# A nanobody against an XRE family transcriptional regulator, one substitution at a time

The target is an XRE family transcriptional regulator from Bacilli; the sequence shown may be only one domain of it.

Target sequence: MLRITLAAARVNVGMKQEEAAEALSAILGEKVTRQKVAYYEQHPDDTPIKFANAFSKIYNISRDNIFFNCESTLSYTIKNRREVS

The binder is a nanobody, a single antibody domain that reaches its target through three loops, CDR1, CDR2 and CDR3.

Starting design: QVQLVESGGGSVQAGGSLRLSCAASGQISYAYVFGWFRQAPGKEREGVAALAQILGSTYYADSVKGRFTVSLDNAKNTVYLQMNSLKPEDTALYYCAAKHFSRDGFLEPEKYKYWGQGTQVTVSA

Predicted structure:
């Protein structure tokens, strides 16, 4: 399955990190800082499901086509498990 | 890359109605704000209406409130501007535009990144 990084997905829709943070804040109804966007781009395996879904929506790309870890997307389906697949 | 193509312009008598369409294609984000702008000869481009789907909100210039309605058909990726009770002062070249979401600048043309070619609306007395 072809996947791209969170940063690449953001760049593909022409967004700066600050713009992504504003859009995420609106969609999630909570404050999201530019620093939090940067954090998930550097630590994609720490990305909560609600953020992964919001990123997918604002970047117009399936969650399955974004790298959120260095393994398969299986770890998203098993929330709270420590697993390398 | 996003492309915007307007249609539906034309000539109408004062008091009439027109509906403009803006077909959007390419990489379209849920975080886009769509705006309608207009420019009359010898005047600066001005904001008419905007739609921020991420907020479920619409915005209008005071001069068109109650007469114009902006809407979005997500299935067709098409933004509409319904213009009722048209006045000669509404005569202008109308543009569709898009920007990434922010909490301000909805009617400020300098905040918009993607632009259509425009469609002419002429309202005769």
């Amino acid at each position: 399955m072809l996947r791209i990084t969170l940063a690449a997905a953001r760049v593909n829709v022409g967004m700066k990190q600050e713009e992504a943070a504003e859009a995420l804040s609106a969609i999630l109804g909570e404050k999201v800082t530019r620093q939090k966007v940067a954090y998930y781009e550097q630590h994609p395996d720490d990305t909560p499901i609600k953020f992964a879904n919001a990123f997918s929506k604002i970047y117009n790309i399936s969650r399955d086509n974004i790298f959120f870890n260095c393994e398969s997307t299986l770890s998203y389906t098993i929330k709270n498990r420590r697993e390398v697949s | 890359q996003v492309q915007l193509v307007e249609s539906g312009g034309g000539s109408v008598q004062a008091g009439g109605s027109l509906r403009l369409s803006c077909a959007a294609s390419g990489q379209i984000s849920y975080a886009y704000v769509f705006g309608w702008f207009r420019q009359a000869p010898g005047k600066e481009r001005e904001g008419v209406a905007a739609l921020a789907q991420i907020l479920g909100s619409t915005y209008y210039a005071d001069s068109v409130k109650g007469r114009f309605t902006v809407s979005l058909d997500n299935a067709k990726n098409t933004v509409y501007l319904q213009m009722n009770s048209l006045k000669p002062e509404d005569t202008a070249l109308y543009y569709c535009a898009a920007k990434h979401f922010s909490r301000d600048g909805f009617l400020e043309p300098e905040k918009y990144k993607y632009w259509g070619q425009g469609t002419q609306v002429t309202v005769s007395a």

Residues are numbered sequentially along each chain. The structures and the binding effects described here all come from computation, not from experiments.

In the starting model, CDR1 lies along the target's Ile27, Lys57, Ile58 and Asn60. Binder Tyr30 packs against Ile27 and Lys57, Ala31 rests on Ile58, the Ser29 side chain hydrogen-bonds to the backbone of Ile58, and the backbone of Ile28 bonds to Asn60. From CDR2, Ile54 sits among Ala23, Ala26 and Ile27. From CDR3, His100 packs on Met15 and Glu19, and Phe101 on Glu22 and Ala26. This design is the first reference. Each trial alters the current reference, which changes only when a variant ranks above it.

## Tyrosine 30 to asparagine

What happens when the CDR1 aromatic ring beside target Ile27 and Lys57 becomes a small amide? Predicted affinity decreases, and the reference stays. Asn30 hydrogen-bonds to the backbone of Lys57 and packs on Asn60, but contact with Ile27 is gone. Ile54 also loses Ala26, despite new contacts from Ala31, Phe101 and Arg103. Probably a short polar side chain covers the greasy Ile27 less well than a ring.

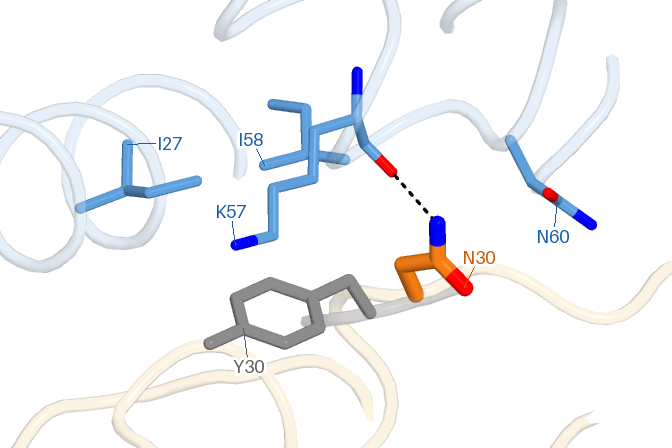
Close-up of tyrosine 30 to asparagine, with the old side chain gray, the new one orange, and target residues Ile27, Lys57, Ile58 and Asn60 blue. Only one of the repeated predictions is pictured each time, with dashes for its possible hydrogen bonds; the text counts only contacts that most of the models share.

## Isoleucine 28 to leucine, tyrosine 30 to glutamine, alanine 31 to methionine

Can three neighboring CDR1 residues change together? The variant ranks far lower than the reference, which is kept. The reference has a backbone bond from Ile28 to target Asn60, Tyr30 on Ile27 and Lys57, and Ala31 on Ile58. The variant's model is too uncertain to show what replaces them. Crowding by the larger Met31 is one possible reason, but the three effects cannot be separated.

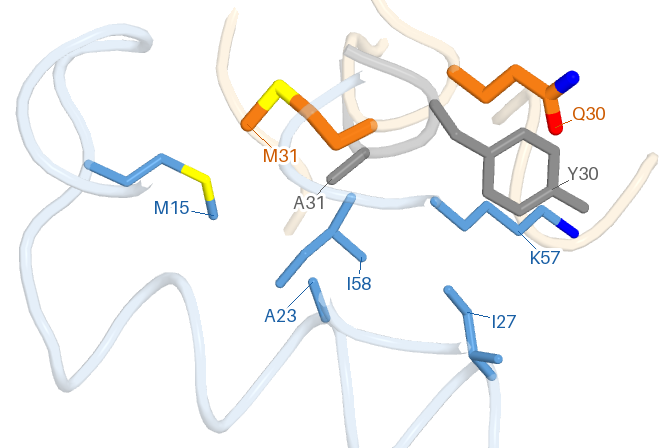
Close-up of alanine 31 to methionine and tyrosine 30 to glutamine, with target residues Met15, Ala23, Ile27, Lys57 and Ile58.

## Tyrosine 30 to isoleucine, tyrosine 32 to glycine, glutamate 110 to serine

Suppose Tyr30 becomes aliphatic, Tyr32 loses its side chain, and Glu110 in CDR3 becomes a small polar residue. Is the result a better binder? It is expected to be a weaker one, and the reference does not change. Tyr30 had the substantial contacts, with target Ile27 and Lys57; Tyr32 only grazed Val13, and Glu110 had no lasting contact. Losing two aromatic rings may contribute, but the variant's placement is unreliable and no single substitution can be blamed.

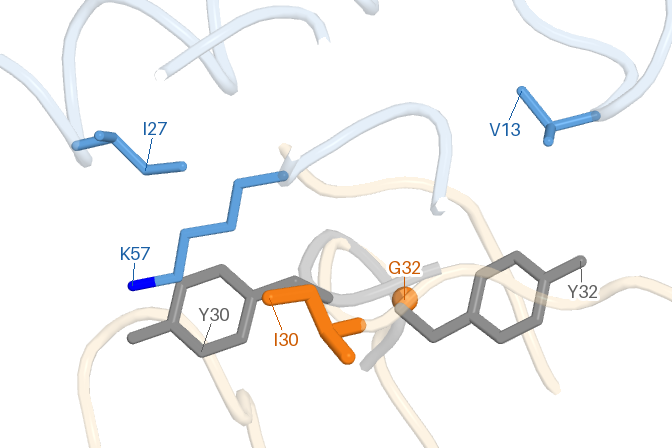
Close-up of tyrosine 30 to isoleucine and tyrosine 32 to glycine, with target residues Val13, Ile27 and Lys57.

## Tyrosine 32 to leucine, aspartate 104 to threonine

What if Tyr32, at the edge of the interface, becomes leucine while Asp104 in CDR3 becomes threonine? The predicted effect is positive and large, so both substitutions are carried into the new reference. The contacts do not account for its size: Leu32 gives up a slight touch on target Val13, and position 104 has no steady contact before or after. The one gain is Ala31 packing on Met15. The two substitutions share the credit.

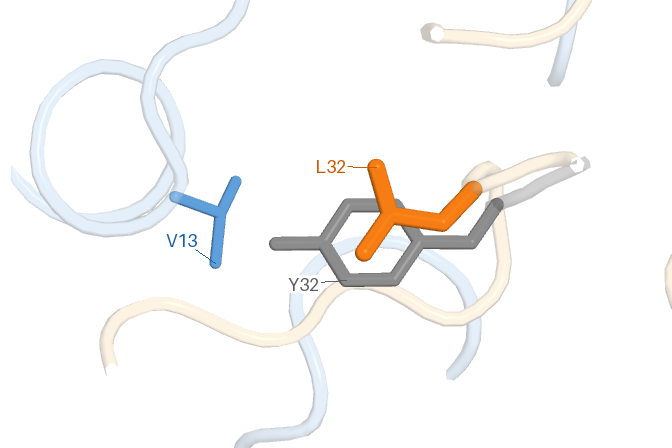
Close-up of tyrosine 32 to leucine, with target residue Val13.

## Glutamine 27 to serine, tyrosine 30 to arginine, arginine 103 to glycine

How does the new reference respond to a shorter residue 27, a positive charge at 30 and no side chain at 103? It ranks much worse, and the reference holds. Gln27 had bonded to the backbone of target Asn12 and packed on Asn12 and Val13, Tyr30 had covered Ile27 and Lys57, and Arg103 had lightly touched Glu22, Ser25 and Ala26. The variant's pose is not dependable. Arg30 may be repelled by Lys57, which is also positive, though the other two changes could matter as much.

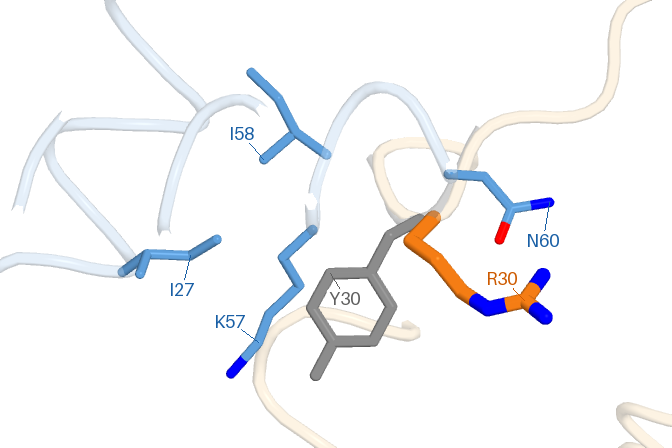
Close-up of tyrosine 30 to arginine, with target residues Ile27, Lys57, Ile58 and Asn60.

## Tyrosine 30 to alanine, histidine 100 to valine

What remains when Tyr30 is cut back to alanine and His100 in CDR3 becomes valine? Predicted affinity decreases sharply, so neither substitution is kept. Ala30 still meets target Lys57 but not Ile27. Val100 stays on Met15 and Glu19, yet loses Gly14 and the side-chain bond to the backbone of Val13. A new backbone bond from Arg103 to Glu22 does not make up for this. Both new side chains are smaller, which probably leaves less surface covered.

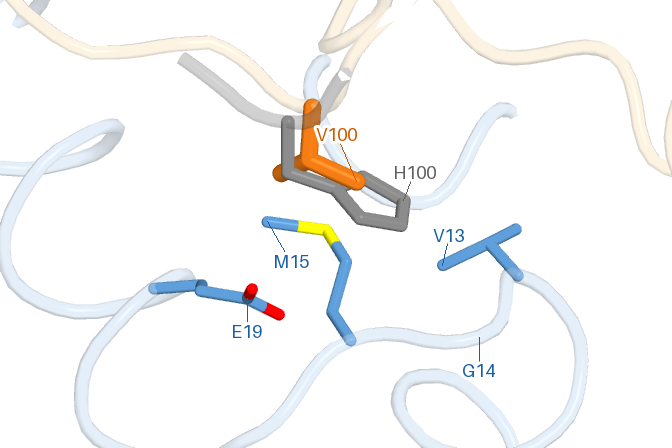
Close-up of histidine 100 to valine, with target residues Val13, Gly14, Met15 and Glu19.

## Tyrosine 114 to serine

Tyr114, late in CDR3, only brushes target Gly14. Does it matter if serine replaces it? The variant ranks higher than the reference and takes its place. Ser114 makes no steady contact itself, but His100 gains a hydrogen bond to Glu19 while giving up its packing on Gly14. That extra polar contact may be part of the benefit. As the only substitution, this one accounts for the whole predicted gain.

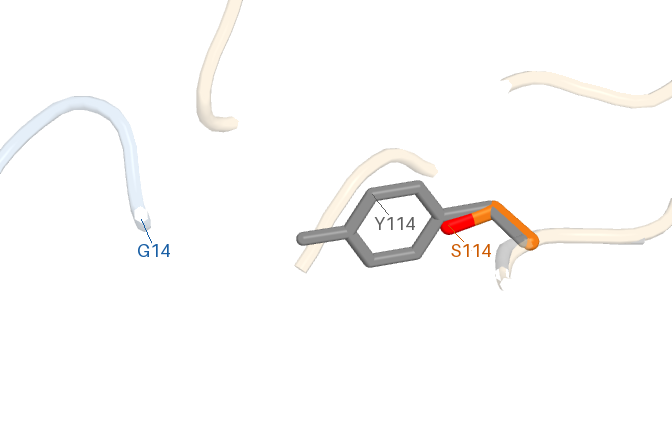
Close-up of tyrosine 114 to serine, with target residue Gly14.

## Isoleucine 54 to threonine

Can CDR2 tolerate a more polar side chain of similar size where Ile54 meets target Ala23, Ala26 and Ile27? It is expected to be a much weaker binder, and isoleucine stays in the reference. Thr54 keeps Ile27 but loses both alanines. The likely reason is that threonine's hydroxyl suits this greasy patch poorly.

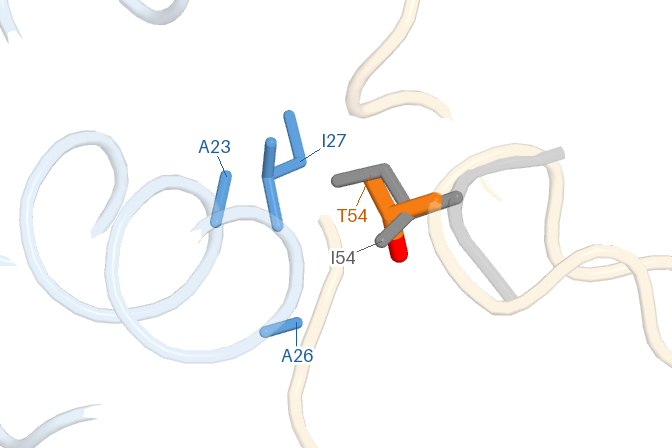
Close-up of isoleucine 54 to threonine, with target residues Ala23, Ala26 and Ile27.

## Serine 29 to tyrosine, phenylalanine 101 to aspartate

What follows from a bulky ring at 29 in CDR1 and a negative charge at 101 in CDR3? The predicted effect is strongly negative, and the reference remains. Ser29 had packed on target Val13 and bonded to the backbone of Ile58, while Phe101 had packed on Glu22 and Ala26. The new arrangement cannot be read with confidence. Asp101 would bring a negative charge toward Glu22, a plausible source of repulsion, but Tyr29 may share the blame.

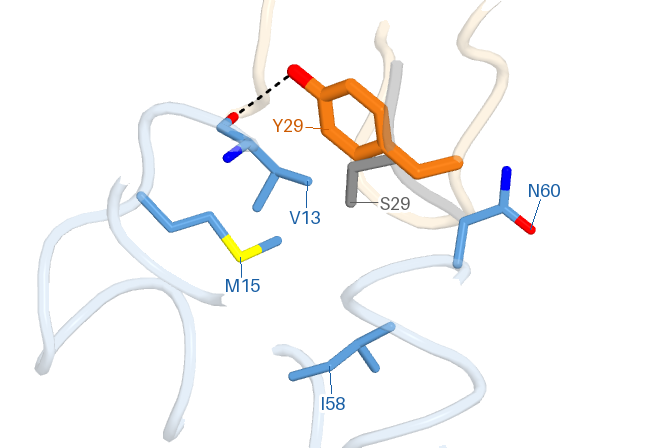
Close-up of serine 29 to tyrosine, with target residues Val13, Met15, Ile58 and Asn60.

## Serine 29 to asparagine, tyrosine 30 to leucine

Would a larger polar residue at 29 and an aliphatic one at 30 serve CDR1 better? This pair ranks far worse, and is not adopted. Asn29 merely skims target Val13, Met15, Ile58 and Asn60, without serine's bond to the backbone of Ile58. Leu30 holds Lys57 but not Ile27. Ile28 gains a backbone bond to Asn60, while His100 loses its bond to Glu19. Leucine's lack of an aromatic ring may matter, though the pair cannot be split.

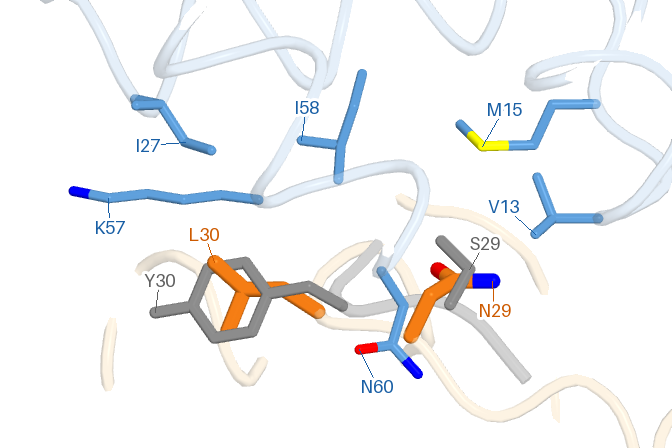
Close-up of tyrosine 30 to leucine and serine 29 to asparagine, with target residues Val13, Met15, Ile27, Lys57, Ile58 and Asn60.

## Phenylalanine 101 to glycine, arginine 103 to glutamine

How much does the tip of CDR3 rely on its side chains? With Phe101 removed to glycine and Arg103 made neutral, predicted affinity falls by a large margin; the reference is unchanged. Phe101 had packed on target Glu22 and Ala26, and Arg103 had lightly touched Glu22, Ser25 and Ala26. The variant's pose is unclear, but glycine has no side chain with which to replace the phenylalanine packing, a likely part of the loss.

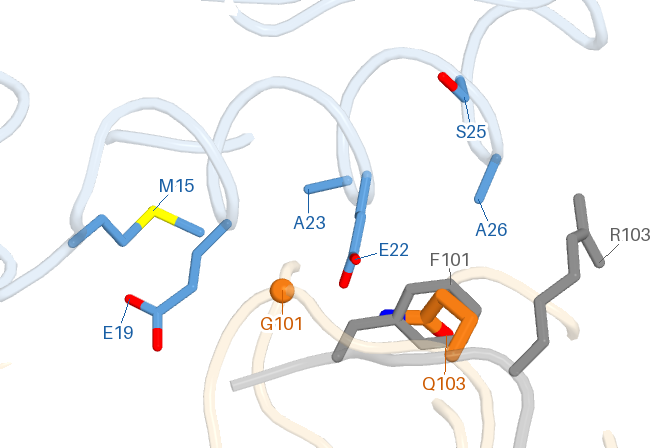
Close-up of phenylalanine 101 to glycine and arginine 103 to glutamine, with target residues Met15, Glu19, Glu22, Ala23, Ser25 and Ala26.

## Tyrosine 30 to tryptophan, isoleucine 54 to leucine, arginine 103 to tyrosine

Do a larger ring at 30, a reshaped aliphatic at 54 and a new ring at 103 improve the fit? The variant ranks far below the reference, which stands. Trp30 keeps target Lys57 but loses Ile27. Leu54 retains all its contacts, and Tyr103 adds packing on Ser25 and Ala26 plus bonds to Glu22 and the backbone of Ala26. On contacts alone, so large a drop is not explained.

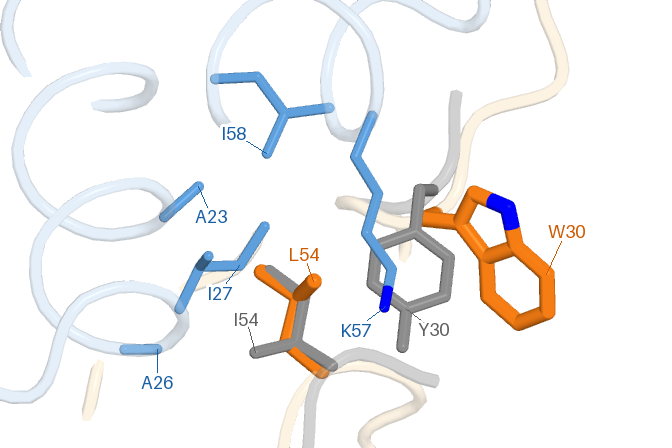
Close-up of isoleucine 54 to leucine and tyrosine 30 to tryptophan, with target residues Ala23, Ala26, Ile27, Lys57 and Ile58.

## Phenylalanine 101 to methionine

Can a flexible, greasy side chain stand in for the ring at 101? It is expected to be a weaker binder, so phenylalanine remains. Met101 packs on target Ala23 and Ala26 but gives up Glu22. Being hydrophobic is apparently not enough here; the flat aromatic ring may suit this surface better.

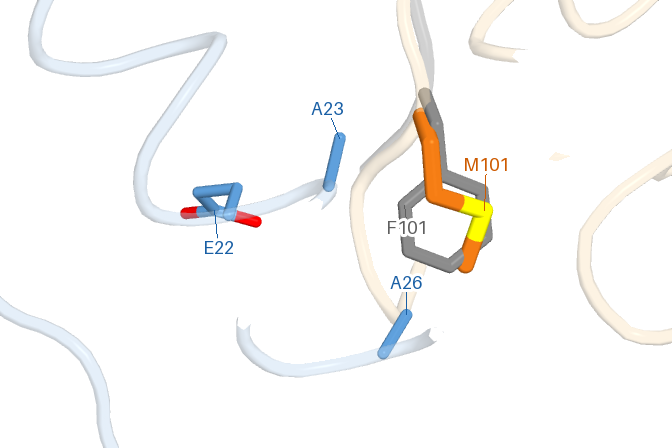
Close-up of phenylalanine 101 to methionine, with target residues Glu22, Ala23 and Ala26.

## Histidine 100 to phenylalanine, phenylalanine 106 to leucine, lysine 113 to serine

What if His100 becomes a purely hydrophobic ring while two CDR3 residues away from the target also change? The variant ranks much lower, and the reference persists. His100 had bonded to Glu19 and the backbone of Val13 on the target, and packed on Met15 and Glu19; Phe106 and Lys113 had no steady contacts. Phenylalanine cannot make those side-chain hydrogen bonds, but with an uncertain pose and three substitutions, the cause stays open.

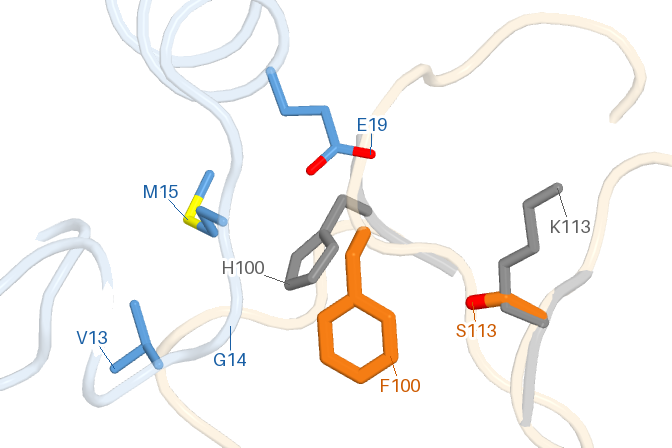
Close-up of histidine 100 to phenylalanine and lysine 113 to serine, the variant laid onto the earlier design's pose, with target residues Val13, Gly14, Met15 and Glu19.

## Histidine 100 to valine, phenylalanine 101 to alanine, arginine 103 to leucine

Could smaller hydrophobic residues at 100 and 101, with leucine at 103, hold the same surface? The predicted effect is negative and large, and none is carried forward. The reference has His100 on target Met15 and Glu19, with its two hydrogen bonds, and Phe101 on Glu22 and Ala26. No trustworthy arrangement emerges for the variant. Losing both rings at once is a plausible cause, though Leu103 may contribute.

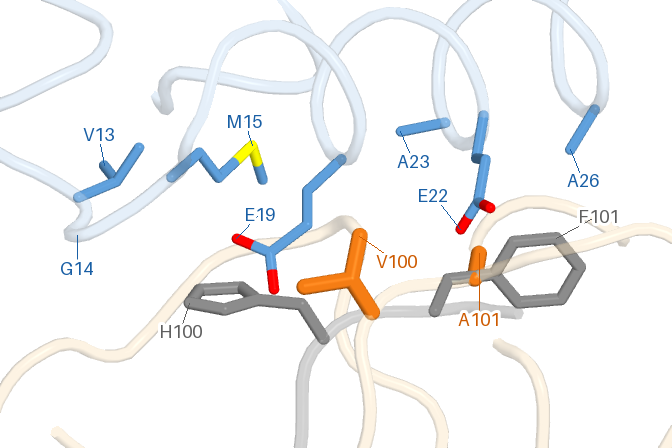
Close-up of histidine 100 to valine and phenylalanine 101 to alanine, with target residues Val13, Gly14, Met15, Glu19, Glu22, Ala23 and Ala26.

## Tyrosine 30 to isoleucine, histidine 100 to glycine

What if Tyr30 turns aliphatic and position 100 loses its side chain? Predicted affinity drops steeply, leaving the reference in place. At stake were Tyr30's packing on target Ile27 and Lys57, and His100's packing and hydrogen bonds around Val13, Met15 and Glu19. The new pose is doubtful, but glycine has no side chain to restore the contacts of His100, which probably contributes.

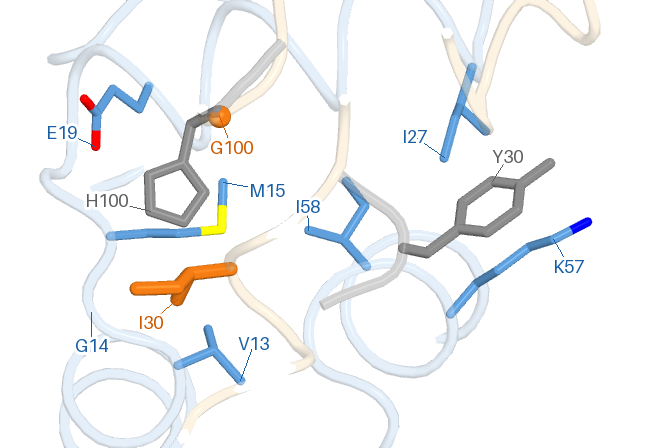
Close-up of tyrosine 30 to isoleucine and histidine 100 to glycine, the variant laid onto the earlier design's pose, with target residues Val13, Gly14, Met15, Glu19, Ile27, Lys57 and Ile58.

## Tyrosine 30 to isoleucine, histidine 100 to valine

Does the same Ile30 fare better when residue 100 keeps some bulk, as valine? It is still expected to be a far weaker binder than the reference, which does not move. Ile30 touches target Lys57 but not Ile27. Val100 packs on Met15 and Glu19 without histidine's hydrogen bonds, and Gln27 and Ser29 both lose Val13. New contacts from Ile28 to Asn60 and Phe101 to Ala23 do not offset this. Valine's inability to form side-chain hydrogen bonds is a likely factor.

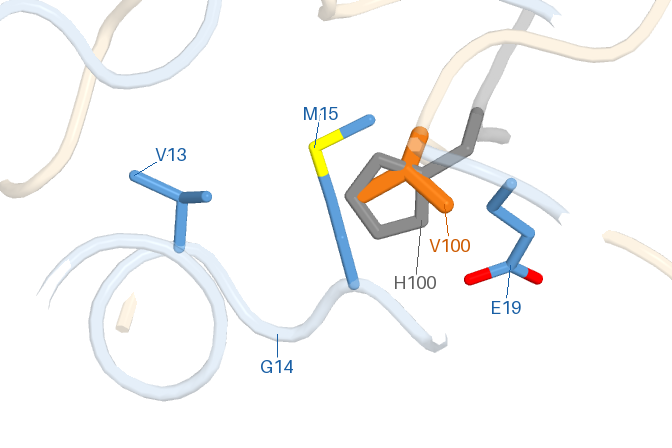
Close-up of histidine 100 to valine, with target residues Val13, Gly14, Met15 and Glu19.

## Histidine 100 to phenylalanine

What does phenylalanine do at 100 when nothing else changes? It ranks about level with the reference, which is retained. Phe100 packs on target Gly14, Met15 and Glu19 but loses both hydrogen bonds, while Ser29 loses Val13 and Phe101 loses Glu22. Broader aromatic packing may roughly balance the lost polar contacts. The steep drop seen when this substitution came with leucine 106 and serine 113 therefore probably owes more to those partners, or to the combination.

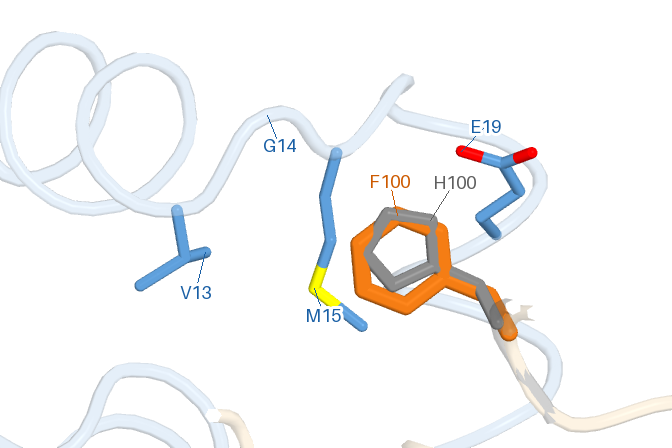
Close-up of histidine 100 to phenylalanine, with target residues Val13, Gly14, Met15 and Glu19.

## Serine 29 to threonine, histidine 100 to tryptophan, phenylalanine 106 to tyrosine

What if residue 100 becomes a large ring that can also hydrogen-bond, while 29 gains a methyl group and 106 a hydroxyl? Predicted affinity increases, and all three substitutions enter the reference. Trp100 packs on target Val13, Gly14, Met15 and Glu19 and bonds to the backbone of Gly14. Thr29 keeps the bond to the backbone of Ile58 and packs on Val13, Ile58, Tyr59 and Asn60. Ile28 regains its backbone bond to Asn60, and Ala31 moves from Met15 to Ile58. Tyr106 makes no steady contact. Tryptophan's size and its ability to hydrogen-bond plausibly help, but the credit belongs to the trio.

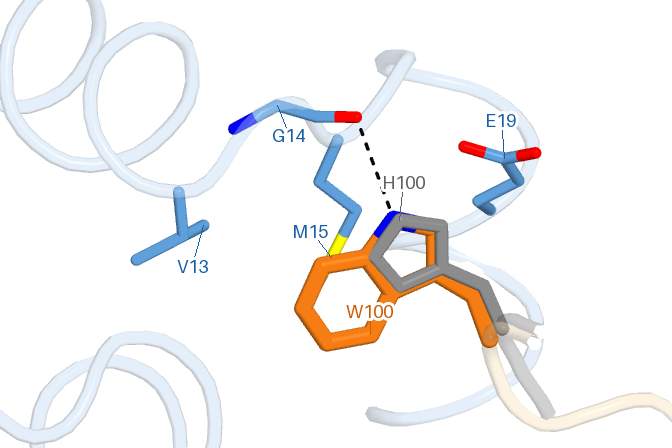
Close-up of histidine 100 to tryptophan, with target residues Val13, Gly14, Met15 and Glu19.

## The overall best design

This last reference is the best of all the designs, and ranks far higher than the starting one. It carries Thr29, Leu32, Trp100, Thr104, Tyr106 and Ser114.

Final design: QVQLVESGGGSVQAGGSLRLSCAASGQITYALVFGWFRQAPGKEREGVAALAQILGSTYYADSVKGRFTVSLDNAKNTVYLQMNSLKPEDTALYYCAAKWFSRTGYLEPEKYKSWGQGTQVTVSA

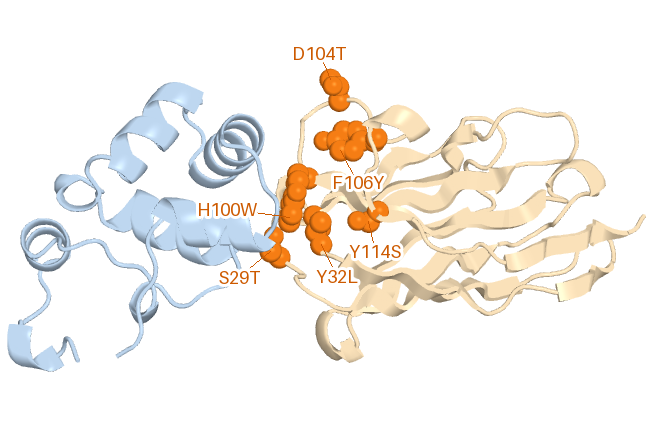
The whole final complex, target pale blue and binder pale orange, with the side chains that differ from the start as orange spheres.

## What this target wants from a binder

The predictions favor tyrosine at 30, against target Ile27 and Lys57. Asparagine alone ranks worse there, and every other replacement tried appears in a losing combination, even tryptophan.

At 54, they favor a greasy aliphatic side chain against Ala23, Ala26 and Ile27. Threonine alone is strongly disfavored; leucine keeps the contacts, but was tried only within a losing set.

At 101, they favor phenylalanine, near Glu22 and Ala26. Methionine alone ranks worse, and glycine, alanine and aspartate all occur in variants that rank far worse.

At 100, a ring suits the surface formed by Val13, Gly14, Met15 and Glu19. Histidine and phenylalanine rank about equally, and tryptophan belongs to the best design. Valine and glycine appear only in losing combinations.

At 29, a small side chain that bonds to the backbone of Ile58 looks best. Threonine is in the winning trio, while asparagine and tyrosine fall in losing pairs.

Positions with little direct contact still matter: serine at 114 helps on its own, and leucine 32 with threonine 104 helps as a pair, for reasons the contacts do not show. What the predictions advise against is polar or shortened side chains at the greasy contacts, and, more tentatively, positive charge near Lys57 or negative charge near Glu22.